# Fitting an antibody Fv to a Pseudonocardia ANTAR domain-containing protein

A lysine, positively charged and set in a short loop between two helices, marks the site studied here on an ANTAR domain-containing protein from Pseudonocardia. All structures and binding outcomes described below were computed, not measured.

Target sequence: MAGTLVDLGPARENGAATDEDLRARVEQLESALRSRPVIEQAKGMLMQSQRCTEDAAFRLLIGISQAVNRKLRDIAAEIVDSLSAGQPIPEDAARALAAERAQAARRDGDGAPRR

Starting Fv: VH: DVQLQESGPSLVKPSQTLSLTCSVTGDSSSGDMLSWIRKFPGNRLEYMGFVEDDSITLYNPSLKSRISITRDTSKNQYYLDLNSVTTEDTATYYCANRAREYWGQGTLVTVSA VL: DIVLTQSPATLSVTPGNSVSLSCRASQSIENGLHWYQQKSHESPRLLIKYASQRFSGIPSRFSGSGSGTDFTLSINSVETEDFGMYFCQQMRSLGVTFGGGTKLEIK

This is the structural model for those sequences.
């Protein structure tokens, strides 16, 4: 899966890595680790509520993030907070989710005969 | 407003790694995601991927094993590495902000022996 | 992936006349279609987002319409600076794709 891995790190600097370069890389990794739990929680909640794969849930989050022009971490946090409190997700995110879900369902549709 | 500038070599040999830098200046408070897009000869555009401020990435599946997009927050720079290039990777490479509202001027990279 | 098919590939027009450029998606993208202009030796310039929302600073002679699978960029009273390439772009959970472009050229 592309797009969920911790940054592999830079290789751009000429010469040996400096202490500043190493600190920047550590901060990037620590920031990514802090963001991953909430994003994974949102993916899991979307997988459950939308009955979709992990990859589809991640792409739904990205689609919402792009549609409302907000960071992926912030969208994920809102979804987790709303659903954990038993509340519907915010309406603009719900609208974006419904649109993205309809496209995802078309790709995954027609598994078994309906009753 | 935000200004973006691509830099790097204009000629890369096949099998090598293409490495580019995007330097971002100006007011970037509205967007911390940086995308790379390339334009092939014949005017075809291809979205390559993005990196977000928490180093979260998404890559075009067609490039998934060869691409790396990273950032250095202390330098406000973003990097593209594309491994194992062939002549088919000859293109003009652009960086752009989250909503692709602002693009760099582009840099032509030719892959040739 | 969602394929965007732009037509025509080339459109010749005399300045002052109006034109319409077409973009068709292989499946519904609702209003998630964006238009870019790229003149020779320049980077792409965002014109229209979400099918019909003109970006800041874009002249009112540019307008977009459509939803679902069929989208149109209209340019009323084409000016000489409008010649160049026009691309449509979509970004949904299925990935980001661009159309093949329409070249707008002087007749």
């Amino acid at each position: 899966m592309a797009g969920t891995l911790v940054d592999l790190g830079p290789a751009r600097e000429n010469g040996a890595a400096t202490d500043e370069d190493l600190r920047a890389r550590v901060e990037q990794l620590e920031s990514a680790l802090r963001s991953r739990p909430v994003i994974e929680q949102a993916k899991g909640m979307l997988m459950q509520s939308q009955r979709c794969t992990e990859d589809a849930a991640f792409r739904l989050l990205i689609g919402i993030s792009q549609a409302v022009n907000r960071k992926l971490r912030d969208i994920a946090a809102e979804i987790v907070d709303s659903l954990s409190a038993g509340q519907p997700i915010p309406e603009d995110a719900a609208r974006a989710l419904a649109a993205e879900r309809a496209q995802a369902a078309r790709r995954d549709g027609d598994g078994a005969p309906r009753r | 407003d935000v200004q973006l500038q691509e830099s790097g070599p204009s000629l890369v040999k096949p099998s090598q790694t293409l490495s580019l830098t995007c330097s971002v200046t100006g007011d970037s408070s509205s967007g911390d995601m940086l995308s790379w897009i390339r334009k092939f000869p014949g005017n075809r555009l291809e979205y390559m991927g993005f990196v977000e401020d928490d180093s979260i990435t998404l890559y075009n599946p067609s490039l998934k094993s060869r691409i790396s997009i990273t950032r250095d927050t202390s330098k406000n720079q973003y990097y593209l590495d594309l491994n194992s290039v062939t002549t088919e990777d000859t293109a003009t490479y652009y960086c752009a902000n989250r909503a692709r509202e602002y693009w760099g001027q582009g840099t032509l990279v030719t892959v040739s022996a | 992936d969602i394929v965007l098919t732009q037509s025509p590939a080339t459109l010749s027009v005399t300045p002052g006349n109006s034109v319409s450029l077409s973009c068709r998606a292989s499946q519904s993208i609702e209003n998630g279609l964006h238009w870019y202009q790229q003149k020779s030796h320049e980077s792409p310039r965002l014109l229209i987002k979400y099918a019909s929302q003109r970006f800041s600073g874009i002249p009112s002679r540019f307008s977009g319409s459509g939803s679902g699978t069929d989208f149109t960029l209209s340019i009323n009273s084409v000016e000489t600076e409008d010649f160049g390439m026009y691309f449509c772009q979509q970004m949904r959970s299925l990935g980001v794709t661009f159309g093949g472009g329409t070249k707008l050229e002087i007749k």

That lysine is target Lys71. Antibody residues are labelled VH or VL and numbered sequentially along each chain, without an antibody numbering scheme. Each step made one or more substitutions in the template, meaning the best design so far, and was compared with it.

## Step 1

VH Asp32Lys + VH Asp53Glu + VL Arg92Ile changed three charged residues. Both aspartates had rested against target Lys71, with VH Asp53 forming a salt bridge. VL Arg92 had paired with target Glu100 and touched target Gln103.

The variant ranked worse and was dropped. Its pose was uncertain, but placing a lysine beside a lysine and removing the arginine's charge pair were both plausible costs.

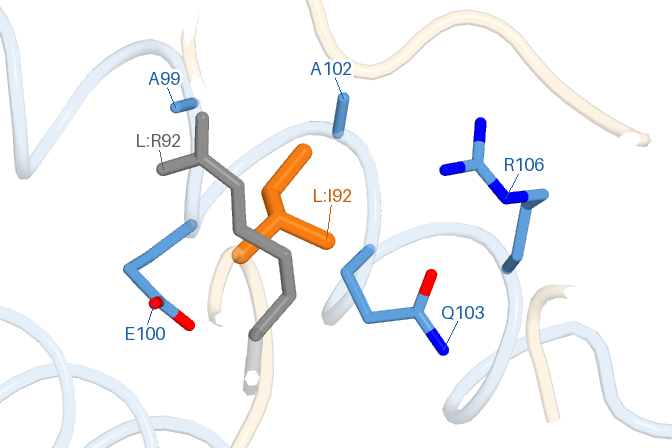
VL Arg92Ile near target Glu100 and Gln103, with the old side chain gray, the new one orange and target residues blue. Here and below, any dashes link polar atoms that lie close in one sampled model; the text goes by what most predictions agree on, which may be fewer bonds.

## Step 2

In VL Gly32Tyr + VL Ser93Gly, the old glycine had no stable contact, whereas the serine had touched target Arg59 and hydrogen-bonded to target Glu100.

Predicted affinity was higher, and this became the template. VL Tyr32 lay against target Ala67, VL Gly93 only grazed the target, and VL Leu94 reached target Arg59, while VH Asp54 and VL Glu30 lost contacts. Covering a small nonpolar residue with a ring may have outweighed the losses, though neither substitution was tested alone.

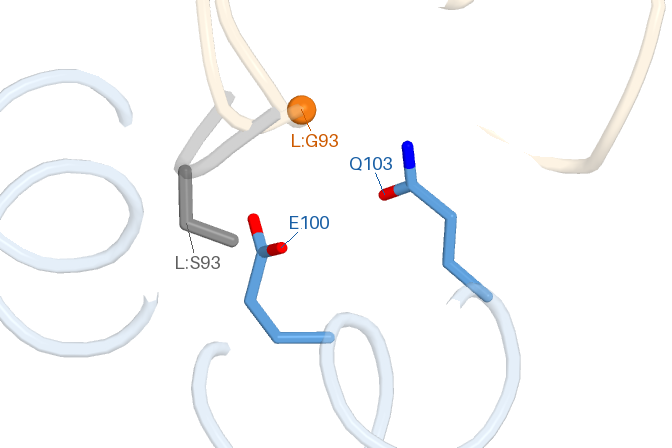
VL Ser93Gly near target Glu100 and Gln103, with the old binder overlaid on the new pose.

## Step 3

VL Glu30Tyr replaced a CDR-L1 glutamate that only brushed target Arg95 and Ala99.

The ranking was about the same, so the template stayed. The tyrosine settled on target Ala99 and the pose shifted, restoring a hydrogen bond from VH Asp54 to target Ser31 but separating VH Ile56 from target Ile39. Gains and losses may have cancelled.

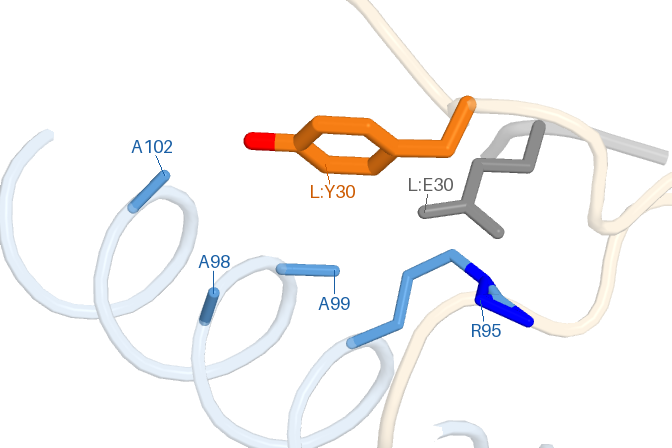
VL Glu30Tyr with target Arg95, Ala98, Ala99 and Ala102.

## Step 4

VH Asp53Ile put a hydrocarbon side chain in place of the CDR-H2 aspartate that formed a salt bridge with target Lys71.

The substitution was expected to reduce affinity and was not kept. No reliable pose emerged, but isoleucine cannot balance a lysine's charge, which suggested that the salt bridge mattered.

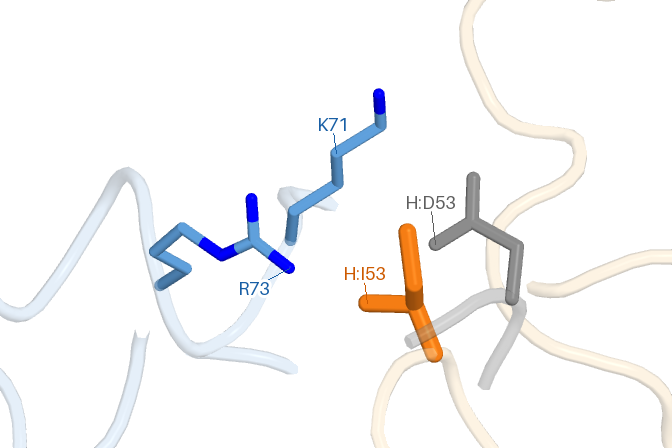
VH Asp53Ile with target Lys71 and Arg73.

## Step 5

VH Glu52Tyr + VL Met91Ala altered two residues that hydrogen-bonded to the target's backbone. The glutamate had bonded to target Leu72 while lying against target Lys71, and the methionine's main chain had bonded to target Ala67.

This pair ranked far worse, leaving the template in place. The complex could not be modelled with confidence. Since alanine retains the main-chain groups, losing the glutamate was the more obvious suspect, although the methionine may also have mattered.

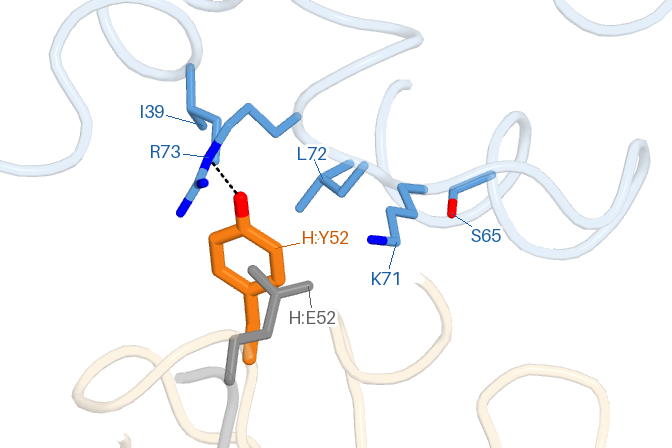
VH Glu52Tyr among target Ile39, Ser65, Lys71, Leu72 and Arg73.

## Step 6

Next came VH Glu52Arg + VH Ile56Tyr + VH Arg98Lys. The glutamate had engaged target Lys71 and Leu72, and the isoleucine target Ser35 and Ile39. The CDR-H3 arginine had touched target Asn69 and hydrogen-bonded to the backbone of target Arg70.

Predicted affinity was far lower, and the variant was discarded. Without a dependable pose, the cause remained open. Reversing a charge beside target Lys71 probably introduced repulsion, but any of the three could have contributed.

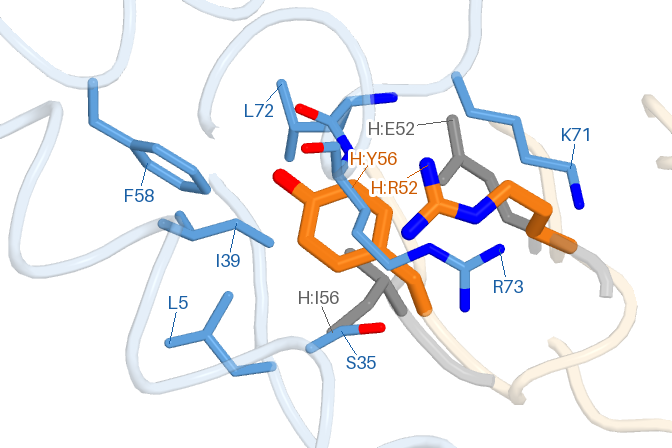
VH Ile56Tyr + VH Glu52Arg, overlaid on the earlier pose, near target Ser35, Ile39, Lys71 and Leu72.

## Step 7

VH Phe50Tyr + VH Ser55Asn + VH Tyr59Leu all fell in CDR-H2. The phenylalanine had leaned on target Gln66, the serine had skimmed target Gln28 and Ala32, and the tyrosine had no lasting partner.

Predicted affinity hardly changed, and none was retained. VH Asn55 met target Gln28 and hydrogen-bonded to target Ser31, while VH Tyr50 and VH Leu59 made only glancing contacts. Looser packing at target Gln66 perhaps offset the additions.

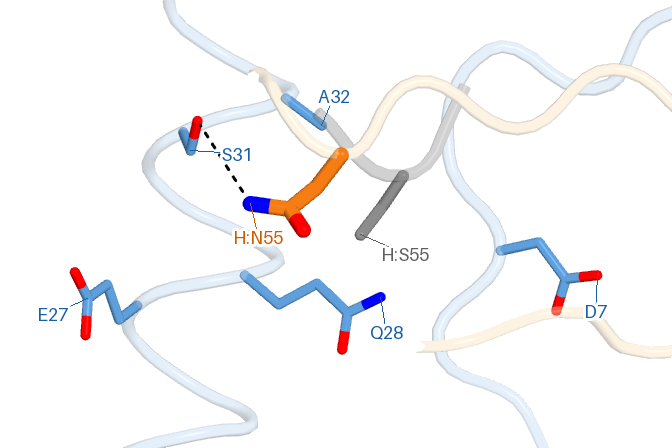
VH Ser55Asn near target Gln28, Ser31 and Ala32.

## Step 8

VH Thr57Gln + VL Leu94Ala exchanged a CDR-H2 threonine with no consistent contact and a CDR-L3 leucine that lay against target Arg59.

The pair ranked better and was carried forward. In a shifted pose, VL Ala94 met target Ile62 and its backbone hydrogen-bonded to target Glu100, while VH Gln57 scarcely reached target Phe58. VH Asp32 gained a salt bridge to target Lys71. The smaller VL side chain may have let the Fv reseat, though its effect was not isolated.

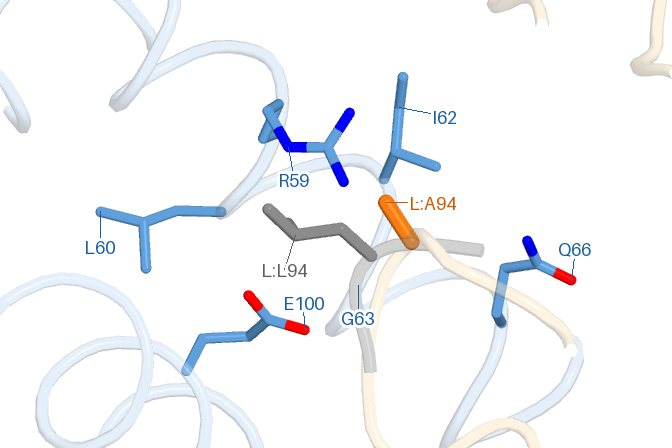
VL Leu94Ala near target Arg59, Ile62, Gln66 and Glu100.

## Step 9

VH Asp32Trp + VH Arg98Glu changed two residues facing the target's loop. The aspartate had paired with target Lys71, and the arginine had hydrogen-bonded to target Ser65 and the backbone of target Arg70.

Predicted affinity was lower, so the template stood. The pose moved, with VH Trp32 spread over target Asn69, Arg70 and Lys71 and VH Glu98 only just reaching target Asn69. Broader packing and new salt bridges elsewhere apparently could not replace the original polar bonds.

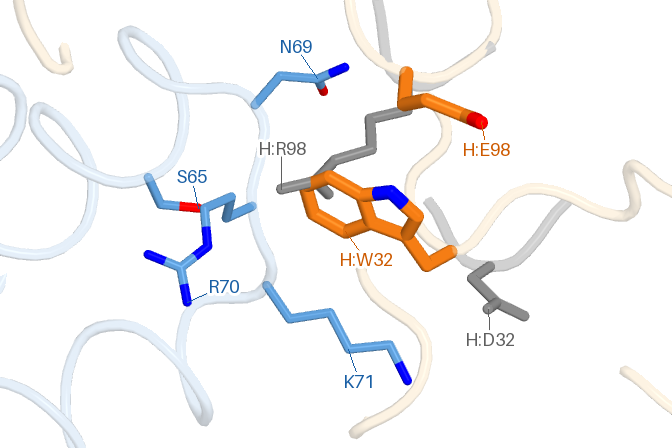
VH Arg98Glu + VH Asp32Trp with target Ser65, Asn69, Arg70 and Lys71, the old binder overlaid on the new pose.

## Step 10

VH Leu58Phe enlarged a CDR-H2 residue that sat against target Ile62.

This was expected to enhance affinity and entered the template. The ring kept the same partner, VL Met91 and VL Val96 gained contact with target Gln66, and VH Glu52 bonded to the backbone of target Arg73. VL Arg92 lost contact with target Ala99. A broader hydrophobic face probably fitted the isoleucine better.

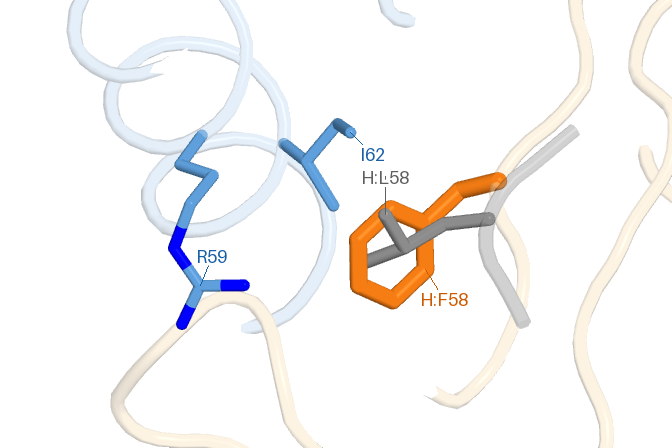
VH Leu58Phe with target Arg59 and Ile62.

## Step 11

In VH Arg100Asp + VL Ala94Pro, the CDR-H3 arginine had hydrogen-bonded to target Gln66, and the alanine had nestled against target Arg59 and Ile62.

The variant ranked far worse and was set aside. VH Asp100 found no stable partner, and framework VH Tyr47 also lost its bond to target Gln66. VL Pro94 touched target Arg59 and Arg114 but left target Ile62. Both the lost bonds and proline's restricted backbone could have been responsible.

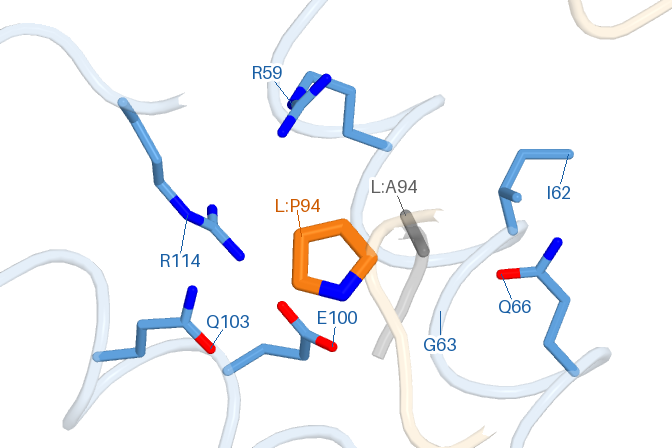
VL Ala94Pro near target Arg59, Ile62, Gln66 and Arg114.

## Step 12

VH Ala99Gly removed the methyl group from a CDR-H3 residue in marginal contact with target Asn69.

It ranked better and was adopted. The glycine's backbone hydrogen-bonded to target Asn69, and VL Arg92 returned to target Ala99. Glycine's small size and freedom of backbone angles probably let the loop approach the asparagine.

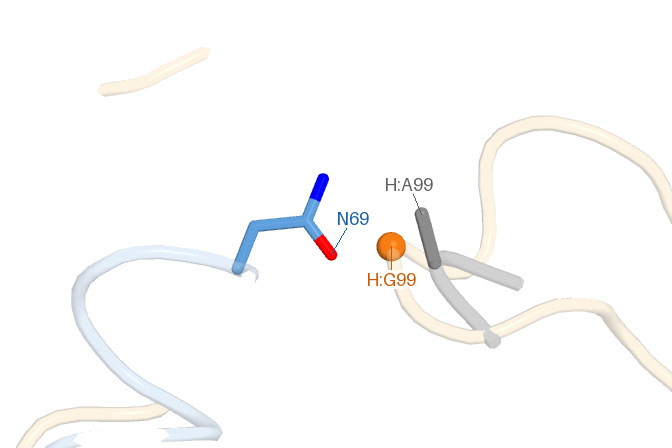
VH Ala99Gly beside target Asn69.

## Step 13

VL Met91Ser shortened a CDR-L3 side chain that rested on target Gln66.

Little change in affinity was expected, and the template kept methionine. The serine formed a main-chain hydrogen bond with the backbone of target Ala67, which may have compensated for the lost packing.

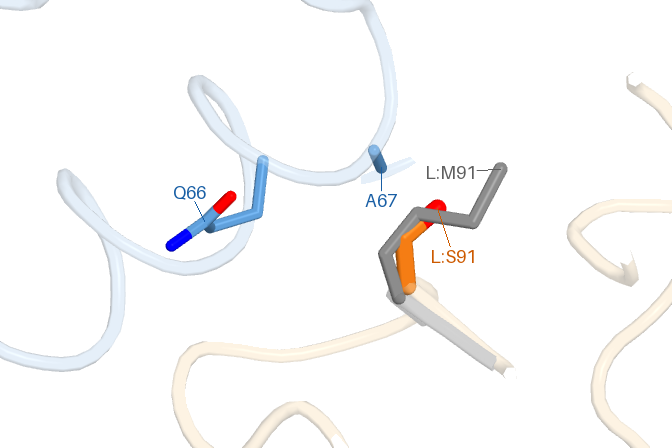
VL Met91Ser near target Gln66 and Ala67, with the old binder overlaid on the new pose.

## Step 14

VL Phe55His altered a CDR-L2 residue with no persistent target contact.

The two designs ranked about equally, and phenylalanine stayed. Histidine found no partner either, as would be expected for a position outside the interface.

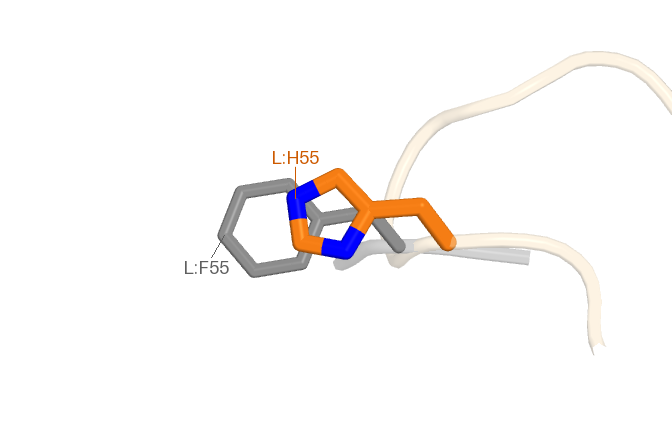
VL Phe55His, with no target residue close enough to draw.

## Step 15

VH Arg100Pro replaced the arginine that hydrogen-bonded to target Gln66.

Predicted affinity was lower, and the arginine was retained. Proline did not engage the target, and three other interactions disappeared: VH Tyr47 with target Gln66, VH Arg98 packing with target Arg70, and VH Gly99 with target Asn69. As in step 11, removing this arginine seemed to disturb a network, here perhaps compounded by proline's rigidity.

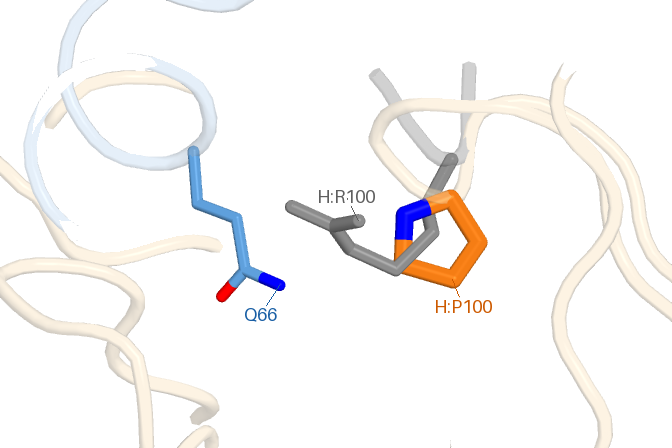
VH Arg100Pro beside target Gln66.

## Step 16

VL Glu30Tyr + VL Asn31Asp + VL Gly95Leu involved little existing contact. The glutamate had grazed target Arg95 and Ala99, and the other two had no regular partners.

Together they were expected to enhance affinity, and all three joined the template. VL Tyr30 covered target Ala99, VL Tyr32 reached target Ala96, and the VL Ala94 backbone bonded to target Gln66. VL Asp31 and VL Leu95 made no stable contact. Because the tyrosine alone had been neutral in step 3, the gain may have depended on indirect effects of its companions or on the changed template.

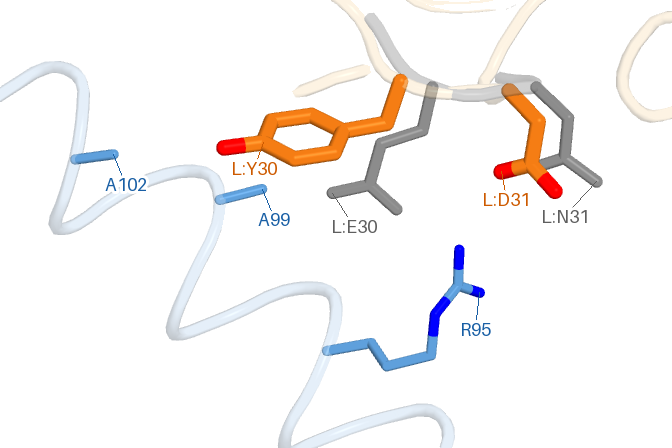
VL Glu30Tyr + VL Asn31Asp with target Arg95, Ala99 and Ala102.

## Step 17

VH Glu52Tyr, now alone, replaced the glutamate that lay against target Lys71 and Leu72 and bonded to the latter's backbone.

It ranked worse and was not carried forward. The tyrosine touched target Ile39 and Leu72 without that hydrogen bond, and VH Asp53 lost its salt bridge to target Lys71. Despite new contacts elsewhere, a ring seemed a poor exchange for a carboxylate beside this basic loop.

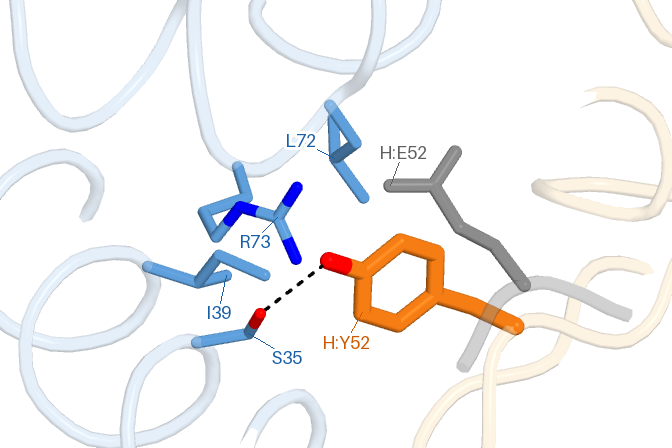
VH Glu52Tyr near target Ile39, Leu72 and Arg73, with the old binder overlaid on the new pose.

## Step 18

VH Ile56Val trimmed one carbon from a CDR-H2 side chain lying against target Ile39 and Leu72.

Predicted affinity was essentially unchanged, and isoleucine remained. Valine met target Phe58 instead, and the VH Gly31 backbone bonded to target Lys71. One hydrophobic contact apparently stood in for another.

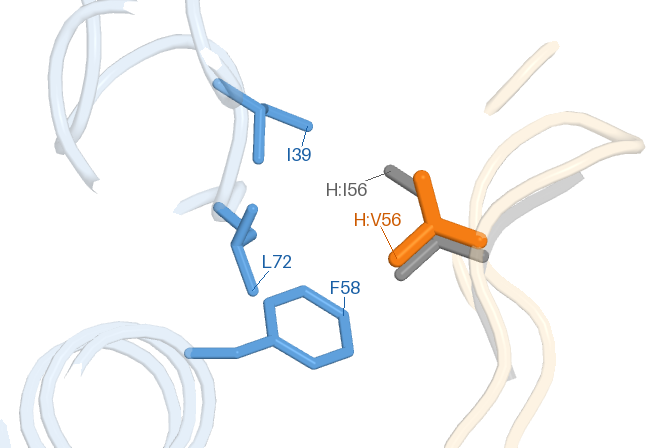
VH Ile56Val with target Ile39, Phe58 and Leu72.

## The final design

The template from step 16 was the best overall, ranking far better than the starting Fv and having a confidently predicted interface. It carried VH Thr57Gln + Leu58Phe + Ala99Gly and VL Glu30Tyr + Asn31Asp + Gly32Tyr + Ser93Gly + Leu94Ala + Gly95Leu.

Final Fv: VH: DVQLQESGPSLVKPSQTLSLTCSVTGDSSSGDMLSWIRKFPGNRLEYMGFVEDDSIQFYNPSLKSRISITRDTSKNQYYLDLNSVTTEDTATYYCANRGREYWGQGTLVTVSA VL: DIVLTQSPATLSVTPGNSVSLSCRASQSIYDYLHWYQQKSHESPRLLIKYASQRFSGIPSRFSGSGSGTDFTLSINSVETEDFGMYFCQQMRGALVTFGGGTKLEIK

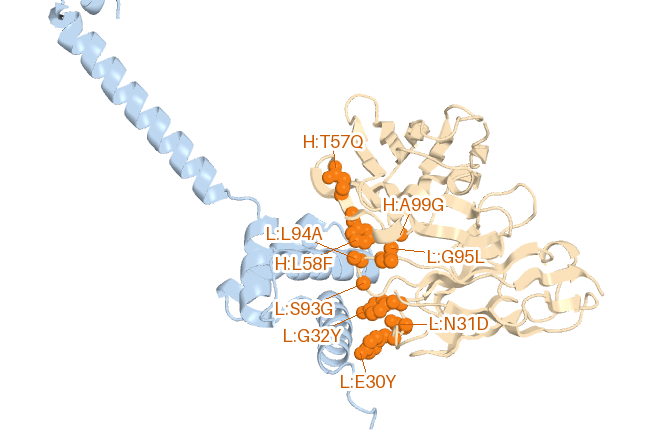
The whole final complex, with the target pale blue, the binder pale orange and side chains that differ from the start as orange spheres.

## What this target wants from a binder

The predictions favored acidic side chains around target Lys71, at VH Asp32, Glu52 and Asp53, with single substitutions supporting the last two. They also favored a CDR-H3 able to hydrogen-bond along the neighboring stretch: VH Arg98 to target Ser65 and Arg70, a flexible VH Gly99 to target Asn69, and VH Arg100, alongside VH Tyr47, to target Gln66.

Around this polar center, they favored hydrophobic packing, most clearly VH Phe58 on target Ile62, while VH position 56 accepted isoleucine or valine. Tyrosines at VL positions 30 and 32, over target alanines, and small residues at VL positions 93 and 94 were also favored, though only as parts of combinations.

The predictions argued against positive or bulky replacements for the acids facing target Lys71, and against acids or proline in place of the CDR-H3 arginines. Added bulk was favored only where the charge pairs and hydrogen bonds around the target's loop survived.